Scientist: The target is a bacterial cupin domain-containing protein: MADARVAPDNTPSMDLRGIPFQPTRHHGVAIHFYYSDRERGHAAVMIKMAPGSSYPRHRHKGAEELLILQGGYRDELGEHRAGEFVRYEDGSTHHPVALPGEDCVFFAIAQEGIELL

The starting nanobody, numbered sequentially along its chain, is: QVKLEESGGGLVQAGGSLRLSCAASERISSDYPMAWFRQAPGAEREFVAVIMELFDFTYYADSVKGRFTISRDNAKVTVYLQMNNLKREDTAVYFCAVGKKRAGKRLGKKKVYWGQGTQVTVSS

The predicted pose of the binder on its target:
Amino acid sequence: MADARVAPDNTPSMDLRGIPFQPTRHHGVAIHFYYSDRERGHAAVMIKMAPGSSYPRHRHKGAEELLILQGGYRDELGEHRAGEFVRYEDGSTHHPVALPGEDCVFFAIAQEGIELL
Amino acid sequence: QVKLEESGGGLVQAGGSLRLSCAASERISSDYPMAWFRQAPGAEREFVAVIMELFDFTYYADSVKGRFTISRDNAKVTVYLQMNNLKREDTAVYFCAVGKKRAGKRLGKKKVYWGQGTQVTVSS
């Protein structure tokens, strides 16, 4: 068995061409809803952020869990890149800014959504 | 340290089925997201499917939607990828990944553990 302690430098990717992103009111940020349940407060979305774009500082009203599929973003917790899972708990706040290079694309599950600050 | 071992790969004819398993060295509760990726020779590692911690919500790459199903066992020590109606383009090494909470941290980036991979070869 080959020594796996040195992981290949293979950034994950995904064919994103079929995702019907719609622009949001925030420049450079597009969204596609897979699921939204207002009674339970759940949402499942794909978010695309153009390089350098940002989403306004916001507070999570419940847990939010992400898998980054392309590119990355930076916030107060650091940089987050493709292949990484990120979780935000109820009450946390952040101001994400997409990293330079390719679009930042991530899948997210949100409980209760967010509150702009 | 979580160690992951994929199994269930092999040679199968187009149209056939395989079931991949990913066993963890320690109990993995429903509190951890898990995913499958794949990598064909000379290609980038490609996302296949994820089962998220929240609601066990699943998401699939378009190329496999309707053909592949990700699931977990009741003990949550094994995640599966049921692959049906296999095609030549599904040929790849399949890797599982787990996003485990970092020690002493509850939120933010999770530590990602990768398995060694299991080969799936689909013949025409």

All structures and binding outcomes here are computed, not measured.

The first trial puts asparagine in place of the binder's Phe55, which packs on target His42, Ile109 and Gln111, and arginine in place of Lys109, which salt-bridges target Glu84.

Colleague: Predicted affinity falls. Asn55 only grazes His42, and Arg109 turns to target Leu77. The binder's framework also loses its hydrogen bonds to target Ser13, which may explain the cost.

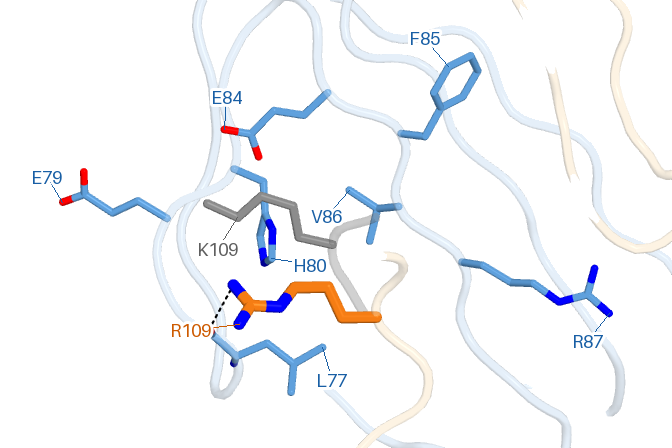
Arginine in place of Lys109 near target Leu77 and Glu84, with the old side chain gray, the new orange and the target blue. Each close-up shows one of several predicted models, with close polar atoms joined by dashes; some don't hold up in repeat predictions, and the text doesn't count them.

Scientist: What about phenylalanine in place of Leu54, arginine of Tyr59, methionine of Leu107 and lysine of Gly108? On the target, Leu54 touches Ala63, Glu64, Glu65 and Ile109; Tyr59, Met14, Tyr34, Met46 and Phe107; Leu107, Leu77; and Gly108, Arg87.

Colleague: That scores far below the baseline, still the starting design, with no reliable pose. Arginine may suit Tyr59's largely nonpolar surroundings poorly.

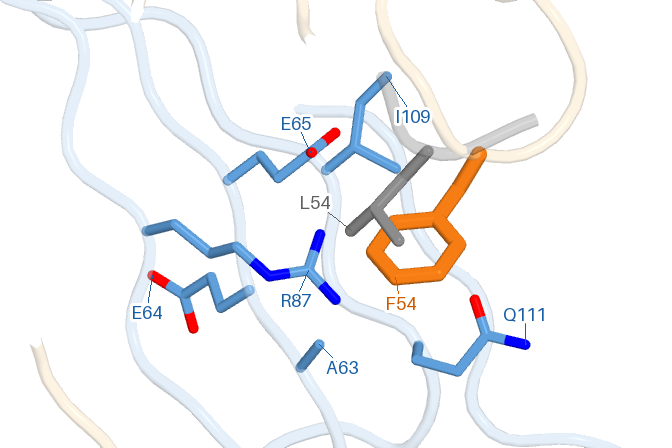
Phenylalanine in place of Leu54, near target Glu65 and Ile109.

Scientist: Next come histidine in place of Ala35, which grazes target Phe85, isoleucine of Leu54, phenylalanine of Leu107 and methionine of Lys109.

Colleague: A large predicted loss, with placement uncertain. Isoleucine branches closer to the backbone than leucine and might fit differently, but no change is isolated.

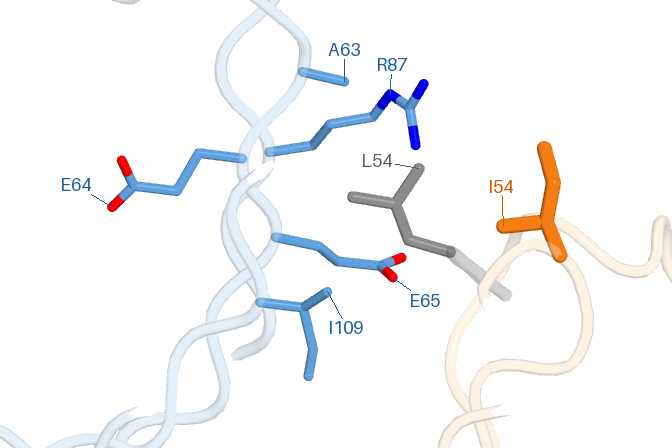
Isoleucine in place of Leu54, overlaid on the baseline pose near target Glu65 and Ile109.

Scientist: And methionine in place of Glu53, arginine of Leu54, isoleucine of Phe57 and lysine of Arg106? Glu53 salt-bridges target Arg87, Phe57 contacts target Tyr35, Ala44, Phe107 and Ile109, and Arg106 meets target Glu89.

Colleague: The variant is far inferior by the score and has no dependable pose. Disturbed nonpolar packing in CDR2, the second binding loop, could be responsible.

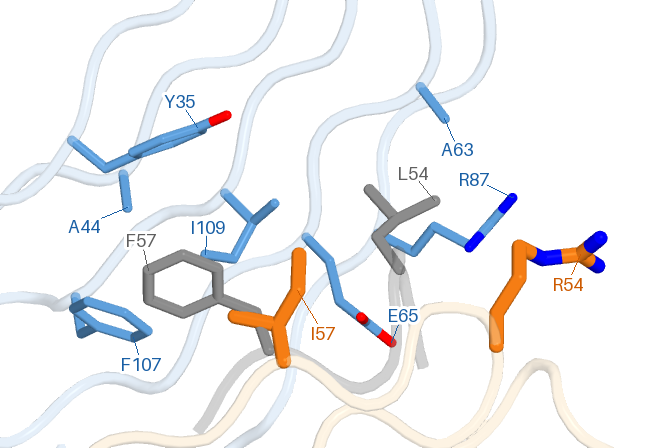
Arginine in place of Leu54 and isoleucine of Phe57, overlaid on the baseline pose near target Phe107 and Ile109.

Scientist: Consider methionine in place of both Pro33 and Val50, phenylalanine of Gly108 and leucine of Val112. Pro33 and Val50 rest on target Phe85, Val112 skims it, and Gly108 pairs backbones with target Arg87.

Colleague: Predicted affinity falls sharply. The binder's Met33 and Leu112 reach target Leu67, and Met50 reaches target Phe107. Phe108 lies against Arg87 without the backbone hydrogen bond, so added bulk may be displacing a useful pairing.

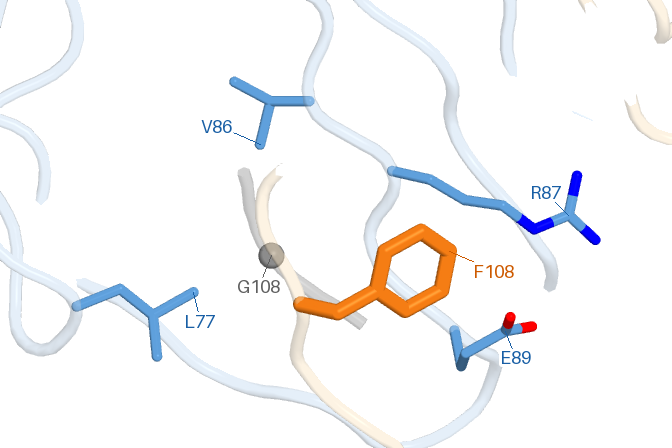
Phenylalanine in place of Gly108, near target Arg87.

Scientist: Suppose threonine goes in place of Met52, methionine of Glu53, leucine of Phe55 and histidine of Lys109. Met52 contacts target Glu65, Leu66, Phe107 and Ile109.

Colleague: This is predicted to be strongly deleterious, and no pose is trustworthy. Threonine may be too short to span methionine's contacts.

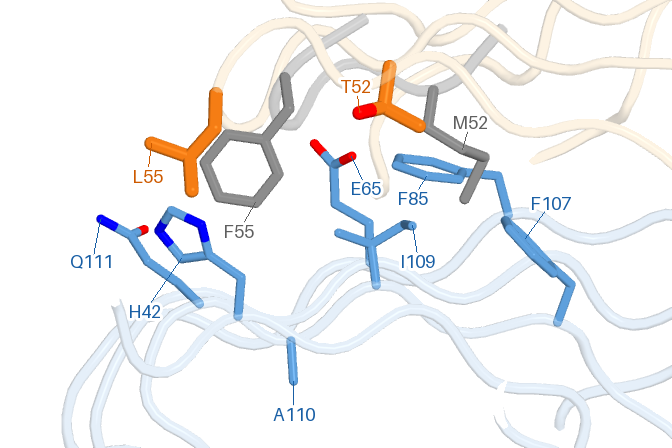
Threonine in place of Met52 and leucine of Phe55, near target Phe107 and Ile109.

Scientist: How about leucine in place of Phe55, valine of Gly99, serine of Arg106 and isoleucine of Leu107? Gly99 just brushes target Phe85, while the latter two touch target Glu89 and Leu77.

Colleague: It scores well below the baseline. The pose is unresolved, so contacts offer no explanation.

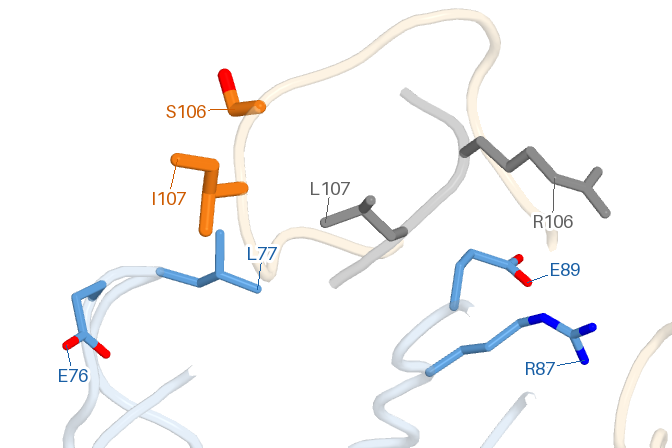
Isoleucine in place of Leu107 and serine of Arg106, overlaid on the baseline pose near target Leu77 and Glu89.

Scientist: Take valine in place of Tyr59, which hydrogen-bonds target Tyr34, and isoleucine of Val112, lightly touching target Gly83 to Phe85.

Colleague: The predicted loss is large. Ile112 gains a backbone bond to Gly83, but the pose shifts and the binder's Phe47 loses its bond to target Ser13. Val59 keeps target Tyr34 and Phe107 but misses Met14 and Met46, suggesting it is too short.

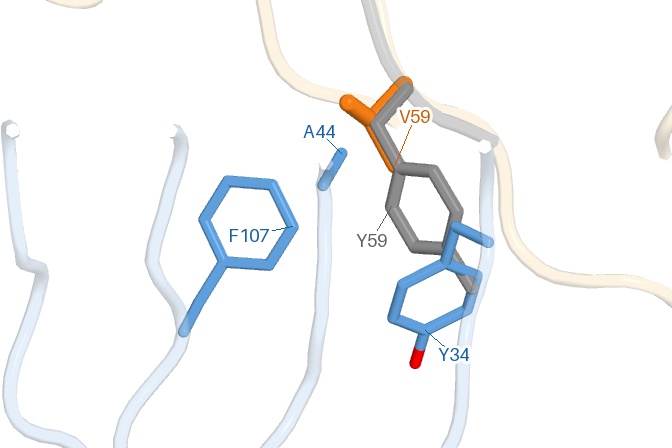
Valine in place of Tyr59 near target Tyr34 and Phe107, with the old binder overlaid on the new pose.

Scientist: What of glutamate in place of Tyr59, beside target Met46, and aspartate of Gly108, bonded to target Arg87?

Colleague: Far inferior by the score, with no credible pose. Burying a carboxylate among methionines and aromatic rings is probably costly.

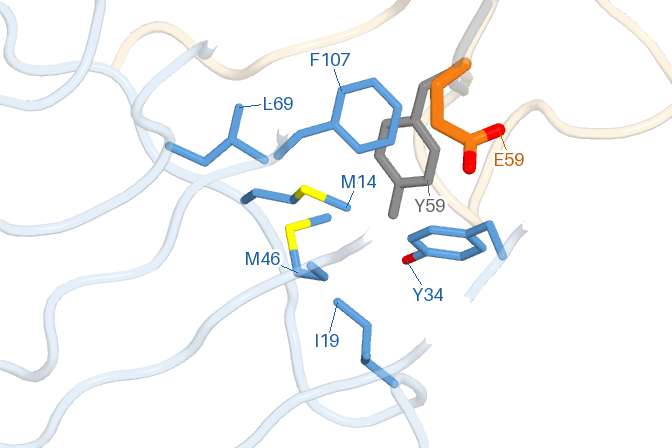
Glutamate in place of Tyr59, overlaid on the baseline pose near target Tyr34, Met46 and Phe107.

Scientist: Now glutamine in place of Leu54, whose backbone bonds to target Glu65, and isoleucine of Leu107, against target Leu77.

Colleague: Predicted affinity falls. Gln54 keeps that bond and adds one to target Gln111, but loses Ala63 and Glu64. Ile107 moves to target Tyr88 and Glu89. The pose shifts and binder Phe47 releases target Ser13, perhaps outweighing the new bond.

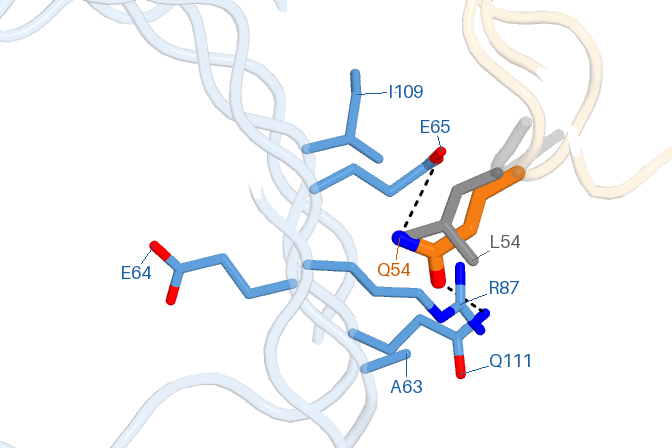
Glutamine in place of Leu54, near target Glu65 and Gln111.

Scientist: And tyrosine in place of Val50, which sits on target Leu67 and Phe85, with isoleucine of Val112, at Phe85's edge?

Colleague: The pair is predicted to be highly deleterious, leaving the pose in doubt. There may be no room for a ring at 50.

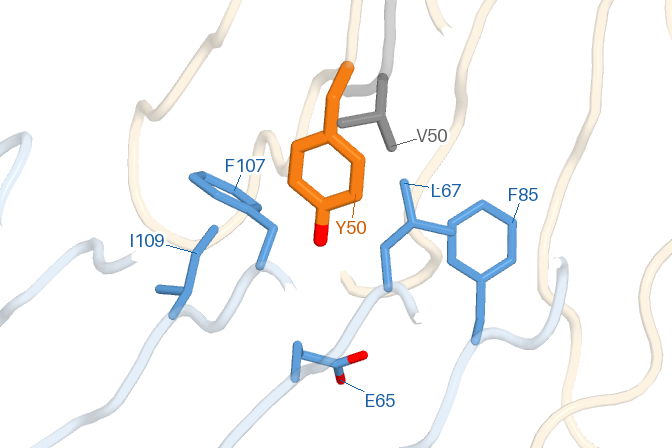
Tyrosine in place of Val50, near target Leu67 and Phe85.

Scientist: Another trial has isoleucine in place of Pro33, against target Glu65 and Phe85, and aspartate of Tyr59, against target Met46 and Phe107.

Colleague: It scores far below the baseline, without a convincing pose. A charge in that greasy patch is again a suspect, as is losing proline's rigidity.

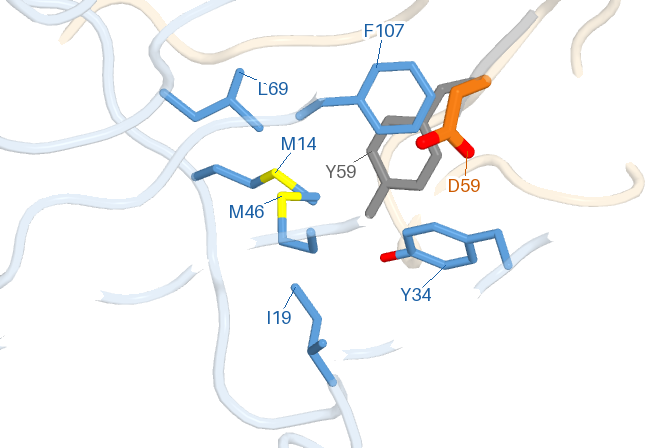
Aspartate in place of Tyr59, overlaid on the baseline pose near target Met46 and Phe107.

Scientist: What about threonine in place of Phe55, tyrosine of Phe57, and methionine of both Tyr59 and Lys109? The three rings line the target's Tyr34, Phe107 and Ile109 surface, and the lysine pairs with its Glu84.

Colleague: A predicted gain, and all four enter the baseline. Thr55 keeps target Ile109 and Gln111, Tyr57 keeps Ala44, Phe107 and Ile109, and Met109 touches Leu77. Met59 retains target Tyr34, Met46 and Phe107, so nonpolar reach may matter more than tyrosine's hydrogen bond. The Glu84 salt bridge appears dispensable, though no single change can be credited.

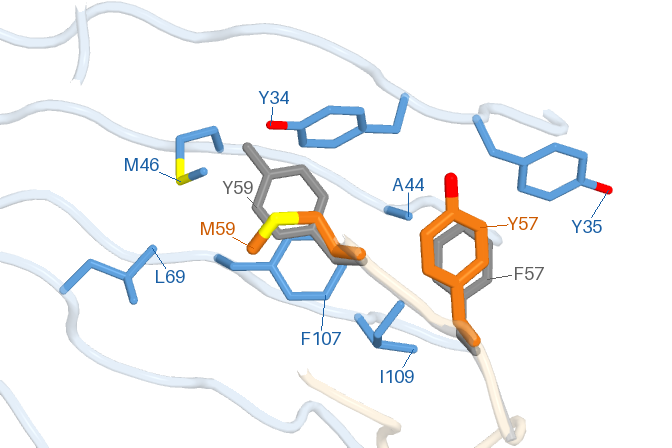
Methionine in place of Tyr59 and tyrosine of Phe57, near target Tyr34, Met46 and Phe107.

Scientist: From there, take arginine in place of Pro33, leucine of Tyr57, tyrosine of Arg106 and aspartate of Gly108. Their target partners include Phe85, Phe107, Leu77's backbone and Arg87, respectively.

Colleague: Predicted affinity drops steeply, and placement is unreliable. Losing the ring at 57 or glycine's flexibility at 108 could contribute.

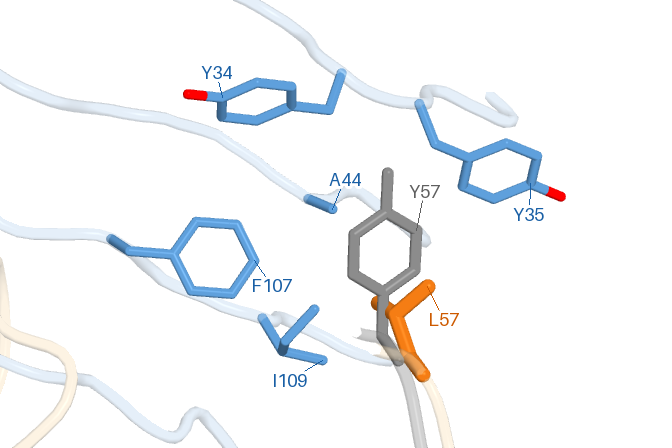
Leucine in place of Tyr57, overlaid on the baseline pose near target Ala44, Phe107 and Ile109.

Scientist: And asparagine in place of Glu53, with threonine of Val112? Glu53 pairs with target Arg87 but lies near the like-charged Glu65, and Val112 now rests on target Glu84.

Colleague: This is superior by the score, so both carry forward. Asn53 gives up the salt bridge but keeps its backbone bond to Glu65, presumably without the repulsion. Thr112 hydrogen-bonds the backbone of target Gly83 and Phe85, which valine's side chain cannot do. Either or both may help.

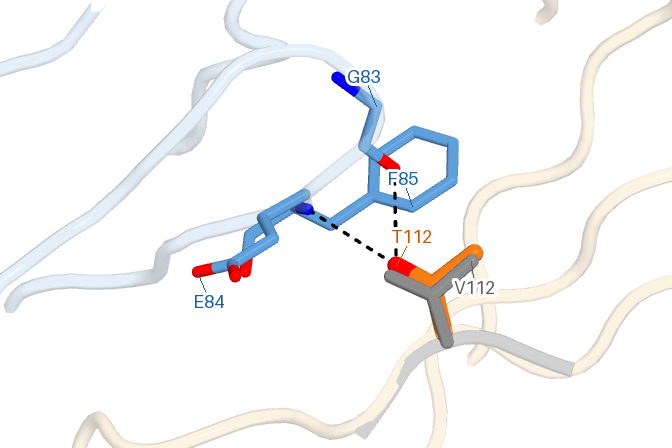
Threonine in place of Val112, near target Gly83, Glu84 and Phe85.

Scientist: Next is phenylalanine in place of Pro33, valine of both Met59 and Met109, and methionine of Thr112. Pro33 and Thr112 engage target Phe85, Met59 reaches Met46, and Met109 only skims Leu77, His80 and Arg87.

Colleague: A heavy predicted loss, with no settled pose. Shortening 59 and removing the hydroxyl at 112 are plausible causes.

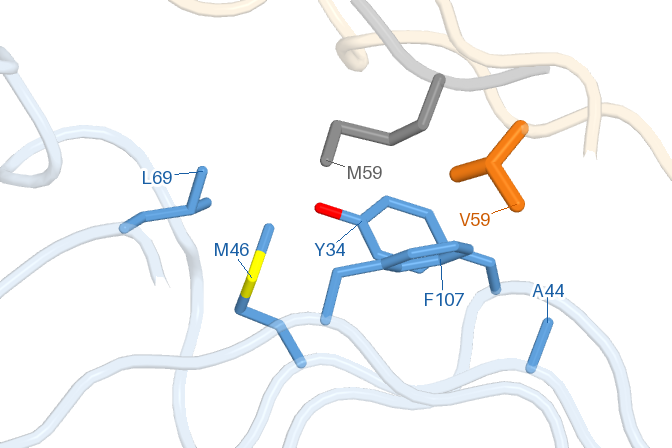
Valine in place of Met59, near target Tyr34, Met46 and Phe107.

Scientist: How does lysine in place of Met52 fare, with threonine of Met59? Both methionines contact target Phe107.

Colleague: Far below the baseline, and the pose is uncertain. A charge and a short polar group probably cover this hydrophobic surface poorly.

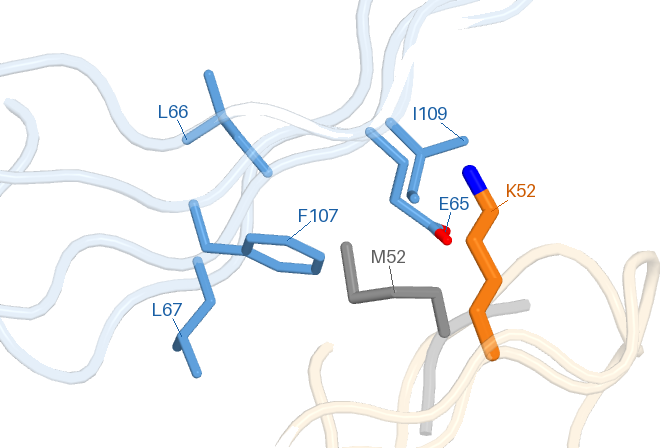
Lysine in place of Met52, overlaid on the baseline pose near target Leu66, Phe107 and Ile109.

Scientist: Consider alanine in place of Met52, glycine of Leu54, phenylalanine of Gly99 and serine of Lys110. The first two cover target Ile109, Gly99 grazes Phe85, and Lys110 salt-bridges Glu65 while touching Phe85 and Arg87.

Colleague: The set is predicted to be severely deleterious, with no believable pose. Trimming three contacting side chains likely removes too much packing.

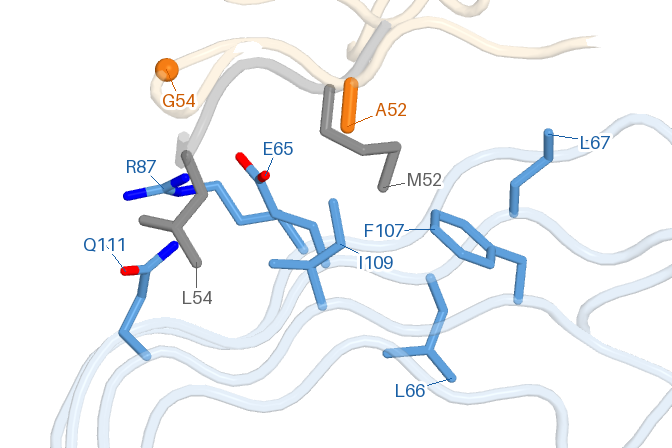
Alanine in place of Met52 and glycine of Leu54, near target Glu65 and Ile109.

Scientist: Which design is best overall?

Colleague: The one carrying Asn53, Thr55, Tyr57, Met59, Met109 and Thr112. It scores far above the start, with a confidently modelled interface: QVKLEESGGGLVQAGGSLRLSCAASERISSDYPMAWFRQAPGAEREFVAVIMNLTDYTMYADSVKGRFTISRDNAKVTVYLQMNNLKREDTAVYFCAVGKKRAGKRLGMKKTYWGQGTQVTVSS

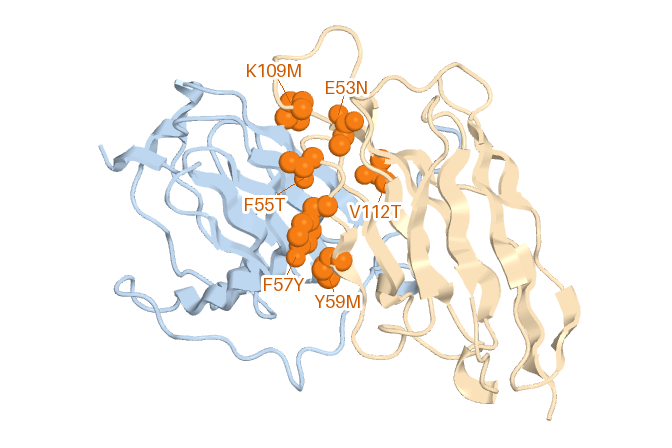
The final complex, with the target pale blue, the binder pale orange and side chains differing from the start as orange spheres.

Scientist: So what does this target want?

Colleague: The predictions favor nonpolar cover for its Tyr34, Met46, Phe107 and Ile109, supplied by the binder's Met52, Leu54, an aromatic ring at 57 and a long, uncharged residue at 59. They favor compact Pro33 and Val50 against target Phe85, and neutral asparagine at 53 beside target Glu65.

The best design also has hydrogen bonds from Gly108 to target Arg87, from Thr112 to target Gly83 and Phe85, and from framework Glu44, Arg45 and Phe47 to target Ser13. Avoid charged or short residues at 52 and 59, bulk at 50, and anything that disturbs those bonds. Because the changes always come in groups, each positional preference remains an inference.